The target is a fibronectin type-III domain-containing protein from Hydrogenivirga sp. 128-5-R1-1.

Target sequence: MAVKSVSADRTSISERESIQISWEVSFSSVNGLYTAEVYISSTQDVPSPAYNYRLYTANCGNGSVYTCGTTGQVRCTYTAKFNGVPTFICNTISKSIPFTGNGYLVFRACIWDSNLRYVCNKKALPLRVN

Starting binder sequence: NKEELIRRYYELKREIKRLKRALRKVKRSSGGSSSTSAEIARILARLSSVTFQLHQVEDELYDYVDEDPDILEILN

Structure prediction before any mutation:
Amino acid sequence: MAVKSVSADRTSISERESIQISWEVSFSSVNGLYTAEVYISSTQDVPSPAYNYRLYTANCGNGSVYTCGTTGQVRCTYTAKFNGVPTFICNTISKSIPFTGNGYLVFRACIWDSNLRYVCNKKALPLRVN
Amino acid sequence: NKEELIRRYYELKREIKRLKRALRKVKRSSGGSSSTSAEIARILARLSSVTFQLHQVEDELYDYVDEDPDILEILN
Repeated sequence: MAVKSVSADRTSISERESIQISWEVSFSSVNGLYTAEVYISSTQDVPSPAYNYRLYTANCGNGSVYTCGTTGQVRCTYTAKFNGVPTFICNTISKSIPFTGNGYLVFRACIWDSNLRYVCNKKALPLRVN
Repeated sequence: NKEELIRRYYELKREIKRLKRALRKVKRSSGGSSSTSAEIARILARLSSVTFQLHQVEDELYDYVDEDPDILEILN
């Protein structure tokens, strides 16, 4: 399974602005299921601990029950800056991002393989957070 | 509420362990038949679903961290 592409409609984002994020994955799985995740990070990696910074998660796959398949998209909003700390929402949960400045939008796709490994691949885009 | 989310967190973690055991059992007893492949696919689909639900519960529990820092220990 691989992340073929990630794109966004902006490279810089300020308070009260939104960003549209789109992705494409390739995978060969007997059921075609993966978990999509979106992060904003000061590095090209998923920030630690992931749950603290995970702006978005979706269960993607083949079939009408899934909101995404080999392609998907999400819109995230930079809602506020409290005491210099940006907050974002992509779904119903608001998350704080512990930096401003030059950083990255990180997309990660994860799948369980038949060897009981939870395998992830990621791609990062530059994103300036004002 | 917070207590229900904590209970569900541990239920989902236990379910992942159960599904892993089930997959090992199916692979151990199989000769590569098509019915075995279908059972593996069902287990992997369930693992994906439970992992997604766990992430949703983790995200919801995050809202309680400011009032209850012990939530961070649970999520680790």

All structures and effects on binding here are computed, and none has been tested by experiment.

## Design 1: Leu75

In the starting binder, our first baseline, Leu75 in helix 3 rests against target Tyr51. How does Leu75 to Phe compare?

Prediction: It probably matches the baseline.

Phe keeps the Tyr51 contact, and binder His55 picks up target Thr57. Either hydrophobic side chain seems to serve, so Leu stays.

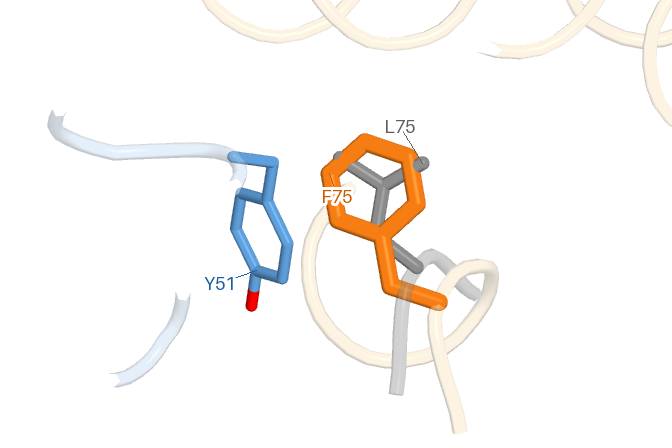
Leu75 to Phe beside target Tyr51, with the old side chain gray, the new one orange and the target blue. The close-ups each come from a single predicted structure, whose polar contacts are dashed; only those that persist from model to model count as bonds in the text.

## Design 2: Leu47, Ser48, Glu60

In helix 2, binder Leu47 lies against target Trp112, Ser48 grazes that ring and its neighbors, and Glu60 brushes target Ile93. Is Leu47 to Phe, Ser48 to Thr and Glu60 to Lys better, worse or the same?

Prediction: Worse.

The binder cannot be placed reliably. Crowding near Trp112 is possible, but no mutation can be singled out.

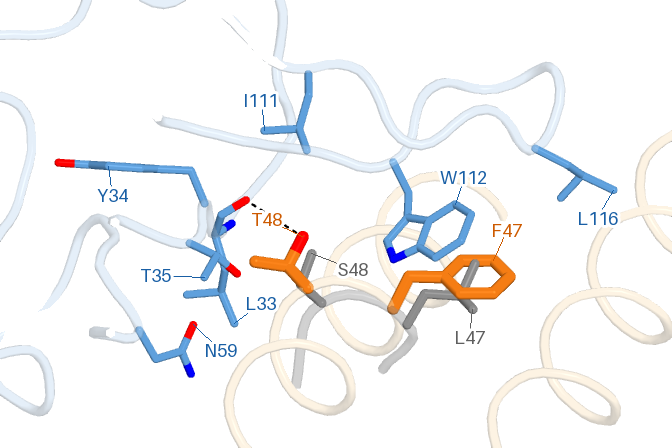
Ser48 to Thr and Leu47 to Phe near target Thr35 and Trp112.

## Design 3: Asp59

Binder Asp59 forms salt bridges with target Arg54 and Lys95. True or false: Asp59 to Trp favors binding?

Prediction: False; binding is about the same.

Trp lies across target Arg54, Leu55, Ile93 and Lys95, while binder Leu75 leaves target Tyr51. Added packing may offset the lost charge pairing. Asp stays.

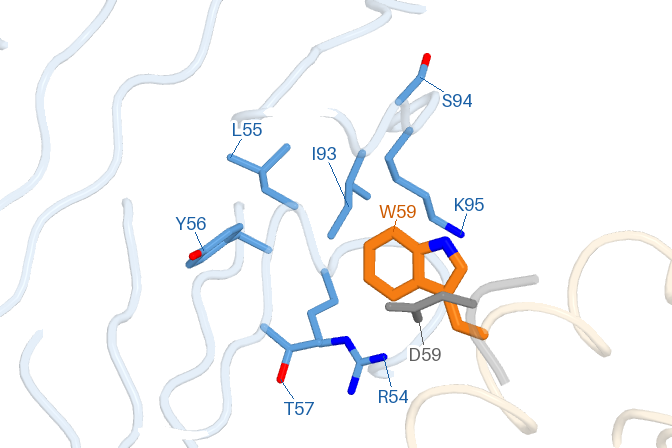
Asp59 to Trp among target Arg54, Leu55, Ile93 and Lys95.

## Design 4: Arg24, Glu58, Asp63

Binder Arg24 contacts target Leu116, Glu58 pairs with target Arg54, and Asp63 skims target Ile93. Is Arg24 to Gln, Glu58 to Asn and Asp63 to Glu an improvement or a liability?

Prediction: A liability.

Gln24 keeps Leu116 and Glu63 remains peripheral, but Asn58 trades its salt bridge for contact with target Tyr51. That lost charge pair is a plausible cause.

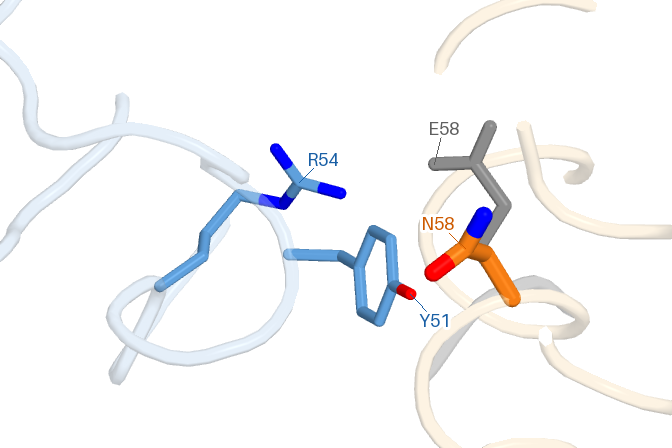
Glu58 to Asn with target Tyr51 and Arg54.

## Design 5: Leu47, Thr51, Tyr62

Binder Leu47 touches target Trp112, Thr51 hydrogen-bonds to it, and Tyr62 hydrogen-bonds to target Asn52. How do Leu47 to Ser, Thr51 to Asp and Tyr62 to Ser fare together?

Prediction: They probably fall far below the baseline.

No dependable complex emerges. Removing nonpolar surface while placing a charge beside Trp112 could be costly.

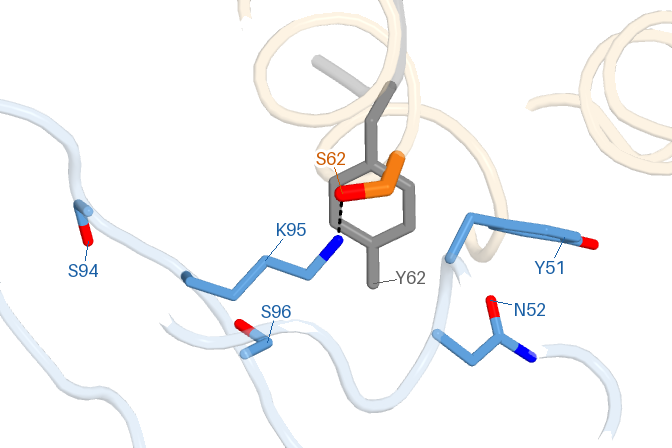
Tyr62 to Ser near target Tyr51, Asn52 and Lys95.

## Design 6: Lys20, Leu44, Asp59

Binder Lys20 and Leu44 flank target Trp112, and Asp59 pairs with target Arg54 and Lys95. Is Lys20 to Gly, Leu44 to Glu and Asp59 to Asn better, worse or the same?

Prediction: Far worse.

The new contacts are uncertain. Gly may loosen helix 1, Glu may suit the aromatic ring poorly, and neutral Asn cannot form salt bridges.

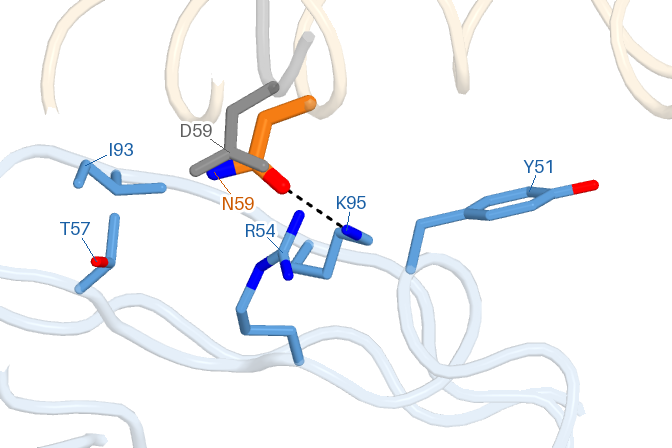
Asp59 to Asn with target Arg54 and Lys95.

## Design 7: Lys20, Leu44, Tyr62

Besides target Trp112, binder Lys20 touches target Leu116 and Leu44 touches target Ser114; binder Tyr62 meets target Asn52 and Lys95. True or false: Lys20 to Ile, Leu44 to Ala and Tyr62 to Lys favor binding?

Prediction: False; they strongly disfavor it.

The binder finds no convincing position. Perhaps Ala leaves Trp112 exposed while Lys62 repels Lys95.

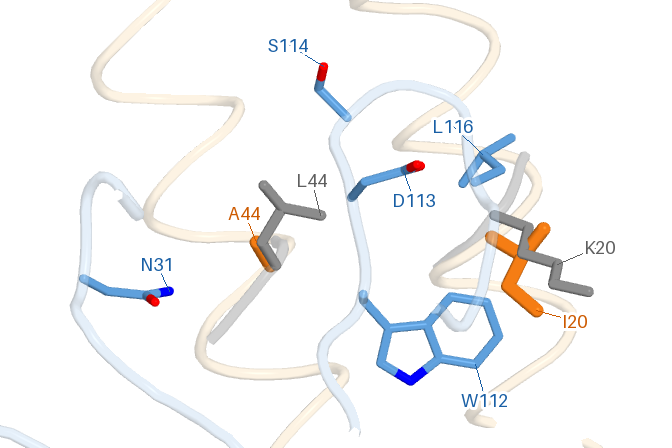
Leu44 to Ala and Lys20 to Ile, overlaid on the baseline pose near target Trp112 and Leu116.

## Design 8: Ile16, Leu44, Asn76

Binder Ile16 and Leu44 contact target Trp112, and terminal Asn76 grazes target Tyr51. Do Ile16 to Phe, Leu44 to Ile and Asn76 to Ala help or hurt?

Prediction: They hurt binding.

There are no trustworthy contacts to explain why. Positions 16 and 44 remain hydrophobic, so shape may matter too.

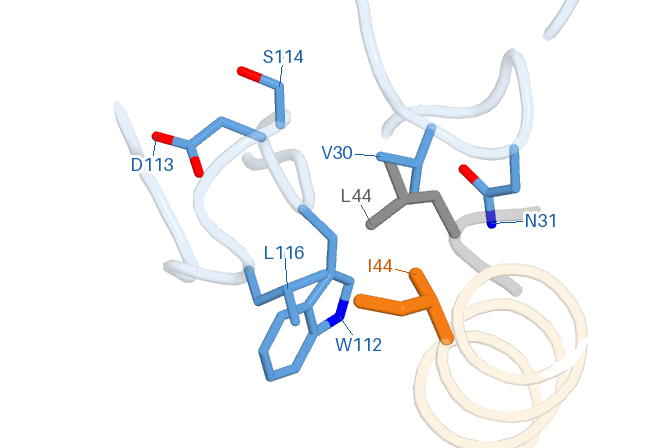
Leu44 to Ile near target Trp112, Asp113 and Ser114.

## Design 9: Ser48

Binder Ser48 only just reaches target Leu33, Thr35, Asn59 and Trp112. How does Ser48 to Gln compare with the baseline?

Prediction: It probably outperforms it by a wide margin.

Gln hydrogen-bonds to target Thr35 and the backbone of Cys110 and Trp112, and fits against Leu33, Tyr34 and Ile111. Its length apparently delivers an amide, both donor and acceptor, to strand groups beyond serine's reach. Elsewhere, binder His55 gains target Glu37 and Thr57, Glu60 gains target Ile93, and Ile16 loses target Trp112. This becomes the baseline.

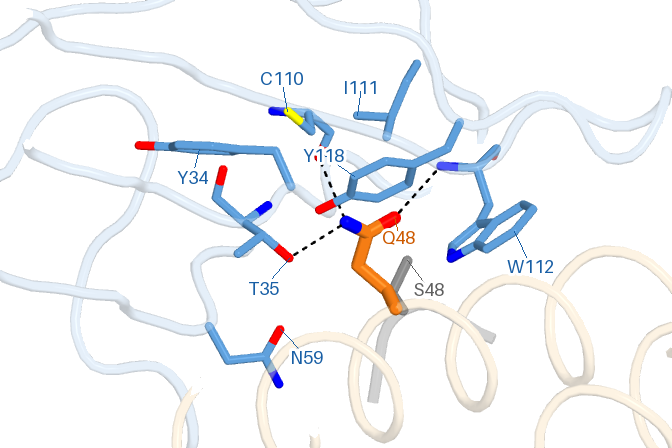
Ser48 to Gln with target Thr35, Cys110 and Trp112.

## Design 10: Arg24, Lys27, Glu60

Binder Lys27 hydrogen-bonds to target Asn115 and the Ser114 backbone; Arg24 touches target Leu116, and Glu60 target Ile93. Is Arg24 to Gln, Lys27 to Glu and Glu60 to Met better, worse or the same?

Prediction: Worse.

Gln24 and Met60 keep their partners, but Glu27 loses the bonds to the loop. A carboxylate cannot donate hydrogen bonds as Lys does, which may explain the decline.

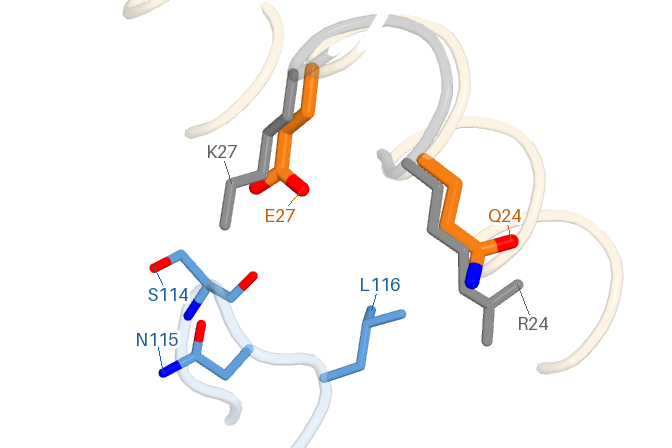
Lys27 to Glu and Arg24 to Gln along target Ser114, Asn115 and Leu116.

## Design 11: Leu47

Binder Leu47 sits against target Trp112. True or false: Leu47 to Met favors binding?

Prediction: False; binding is essentially unaffected.

Met retains Trp112 and also reaches target Leu116. Its greater flexibility may cancel the benefit of that contact. Leu stays.

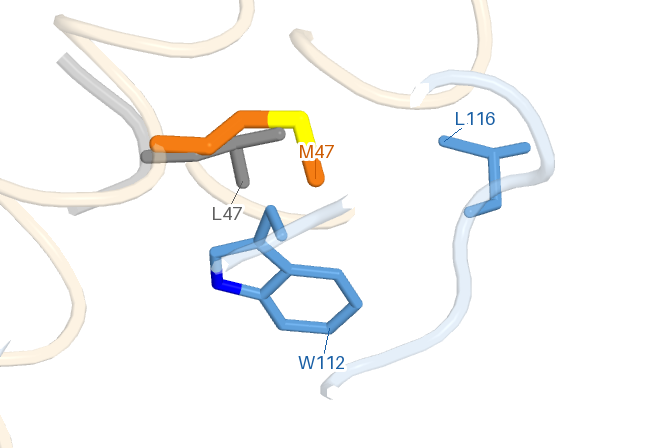
Leu47 to Met with target Trp112 and Leu116.

## Design 12: Leu23

Binder Leu23 in helix 1 leans on target Ser114 and Leu116. Is Leu23 to Tyr an improvement or a liability?

Prediction: Neither; it is neutral.

Tyr adds a hydrogen bond to the Ser114 backbone. Other contacts appear too, but binder Lys27 loses target Asn115, and Leu44 loses target Asp113 and Ser114. The trades seem to balance, and Leu remains.

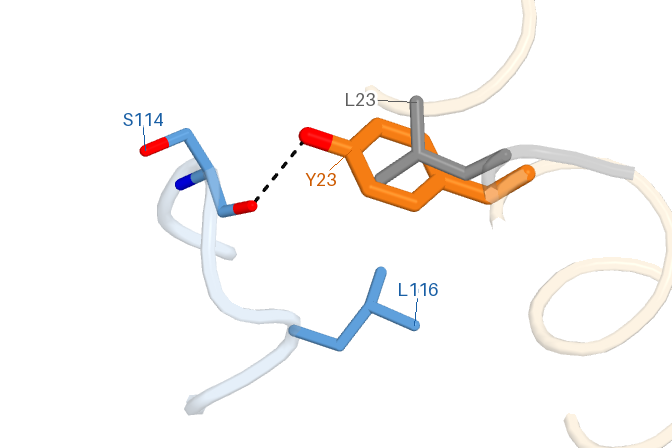
Leu23 to Tyr beside target Ser114 and Leu116.

## Design 13: Gln48, Phe52, Tyr62

Binder Gln48 bonds to the target's strands, Phe52 covers target Thr57, Ala58 and Asn59, and Tyr62 bonds to target Asn52. How do Gln48 to Val, Phe52 to Arg and Tyr62 to Leu compare with the baseline?

Prediction: They probably underperform it badly.

The binder's placement is unresolved. Val cannot reproduce the amide's bonds, and Arg may be a poor substitute for a nonpolar ring.

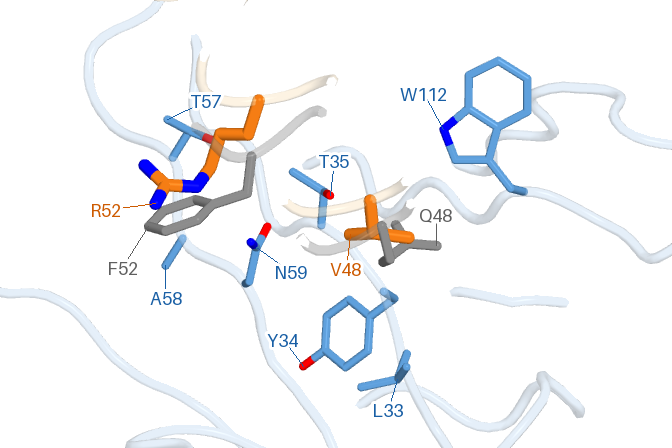
Gln48 to Val and Phe52 to Arg near target Thr35, Thr57 and Trp112.

## Design 14: Leu47, Gln48, Phe52

Binder Leu47 and Gln48 meet target Trp112, with Phe52 a helical turn away on target Thr57 through Asn59. Is Leu47 to Glu, Gln48 to Lys and Phe52 to Glu better, worse or the same?

Prediction: Far worse.

No reliable arrangement results. Burying these charges would probably cost too much in lost hydration.

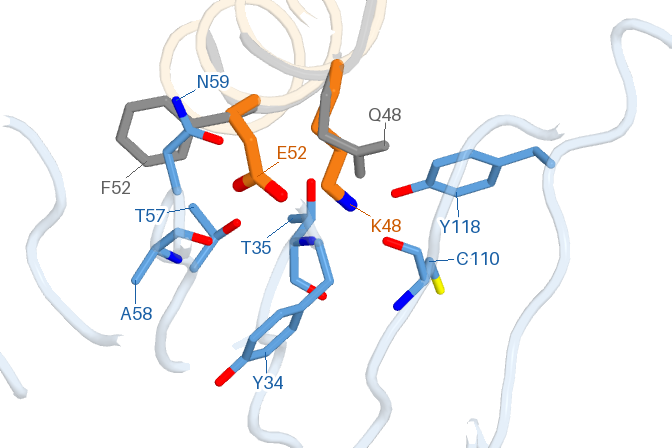
Gln48 to Lys and Phe52 to Glu, overlaid on the baseline pose near target Thr35, Thr57 and Cys110.

## Design 15: Ser49, Gln56, Tyr62

Binder Ser49 brushes target Asn59, Gln56 brushes target Thr57, and Tyr62 engages target Tyr51, Asn52 and Lys95. True or false: Ser49 to Tyr, Gln56 to Arg and Tyr62 to Met favor binding?

Prediction: True.

Tyr49 and Arg56 remain marginal, Met62 keeps only Tyr51, and binder His55 gains a backbone hydrogen bond with target Arg54. These contacts do not clearly explain the gain. All three mutations enter the baseline.

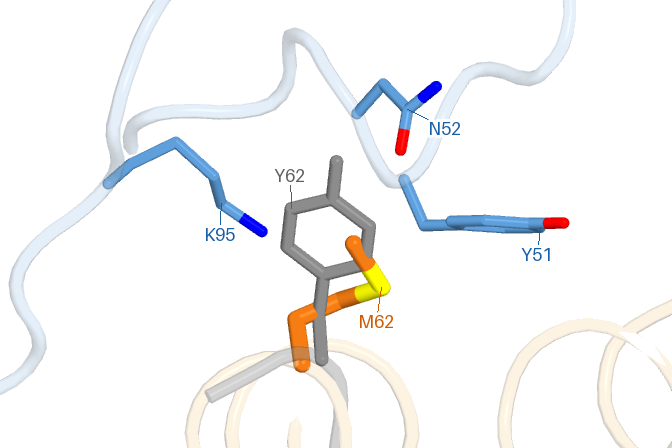
Tyr62 to Met with target Tyr51, Asn52 and Lys95.

## Design 16: Leu47

In this baseline, binder Leu47 still contacts target Trp112. Does Leu47 to Met now help or hurt?

Prediction: Neither; it is neutral.

Met again adds target Leu116, suggesting that covering Trp112 is this position's main job. Leu stays.

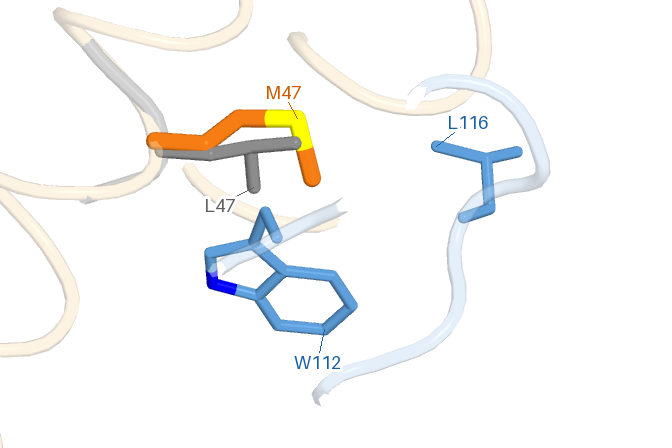
Leu47 to Met beside target Trp112 and Leu116.

## Design 17: Ile16, Ala22, Asp63

Binder Ile16 and Ala22 have no consistent target partner, and Asp63 skims target Ser94. How do Ile16 to Leu, Ala22 to Glu and Asp63 to Glu fare?

Prediction: They probably outperform the baseline.

Glu63 settles against target Ile93 and Ser94, hydrogen-bonding to the latter's backbone. Leu16 grazes target Trp112, and Glu22 stays unengaged. The longer acid may help, though it is never tested alone and made no such bond in Design 4, so context seems to matter. All three are carried forward.

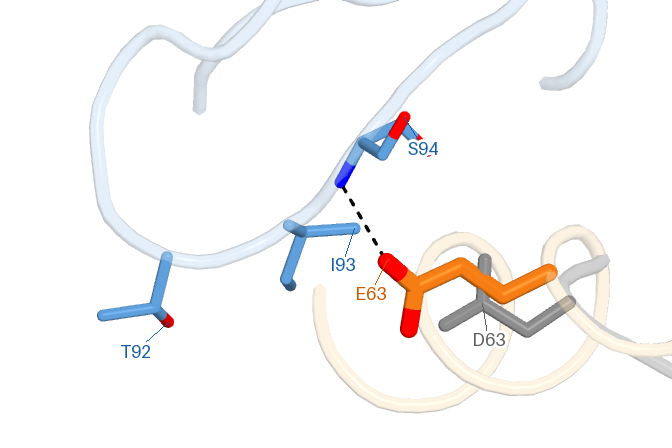
Asp63 to Glu along target Thr92, Ile93 and Ser94.

## Design 18: Phe52, Asp59, Met62

Binder Phe52 covers target Thr57 through Asn59, Asp59 pairs with target Arg54 and Lys95, and Met62 touches target Tyr51. Is Phe52 to Ile, Asp59 to Asn and Met62 to Leu better, worse or the same?

Prediction: Far worse.

Ile52 and Leu62 keep their partners, but the salt bridges vanish. Binder His55 loses its backbone bond, and Glu60 and Glu63 release target Ile93. Unlike Trp in Design 3, Asn offers little packing in exchange for the charge, a likely contributor.

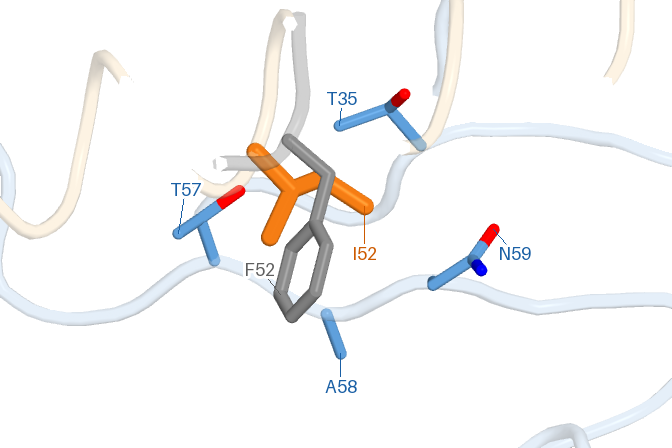
Phe52 to Ile with target Thr35, Thr57, Ala58 and Asn59.

## Design 19: Tyr49

Binder Tyr49 makes glancing contact with target Asn59. True or false: Tyr49 to Asn favors binding?

Prediction: False; binding is about the same.

The new amide hydrogen-bonds to Asn59, perhaps merely replacing bonds to water. Tyr stays.

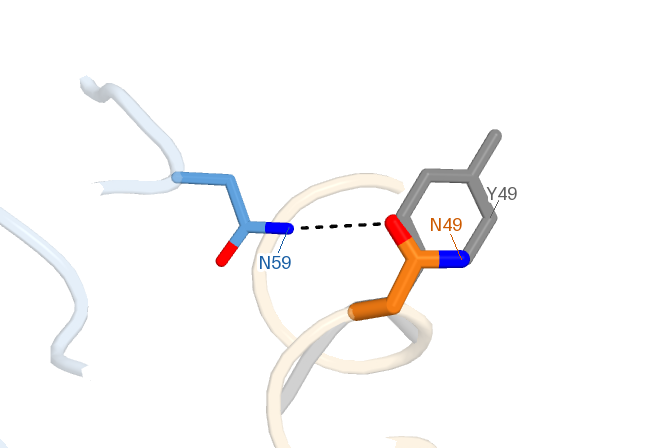
Tyr49 to Asn beside target Asn59.

## What the target favors

Design 17 is the best overall, predicted to bind far better than the start. It carries Ile16 to Leu, Ala22 to Glu, Ser48 to Gln, Ser49 to Tyr, Gln56 to Arg, Tyr62 to Met and Asp63 to Glu.

Final sequence: NKEELIRRYYELKRELKRLKRELRKVKRSSGGSSSTSAEIARILARLQYVTFQLHRVEDELMEYVDEDPDILEILN

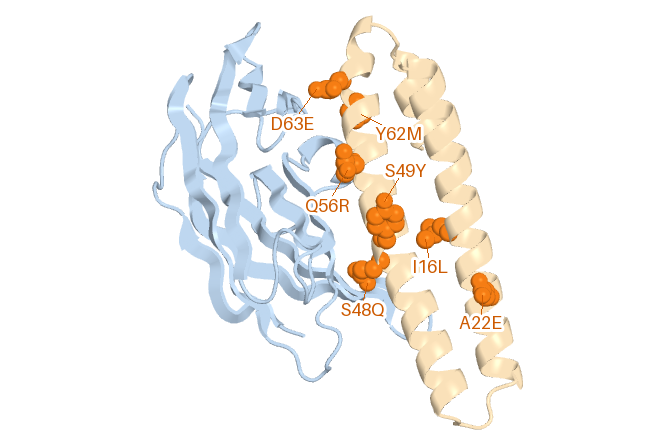
The final complex, with the target pale blue, the binder pale orange and side chains that differ from the start as orange spheres.

The predictions most clearly favor Gln at binder position 48, bonding to target Thr35 and the backbone of Cys110 and Trp112. Around it, they favor nonpolar cover for target Trp112 and Leu116, supplied by binder Leu23, Leu44, Leu or Met at 47, and the long chains of Lys20 and Arg24. Binder Thr51 adds a hydrogen bond to that tryptophan, and Phe52 lies along target Thr57 through Asn59.

Farther out, they favor a donor such as binder Lys27 for target Ser114 and Asn115, and acids at binder 58 and 59 for target Arg54 and Lys95, although Trp can stand in at 59. Binder Met62 on target Tyr51 and Glu63 on target Ser94 are supported only within combinations.

The predictions disfavor combinations that shrink or charge the central packing residues, reverse the charge at 27, or replace the salt-bridging acids with Asn. An extra contact alone, as at binder 23, 47 or 49, need not improve predicted binding.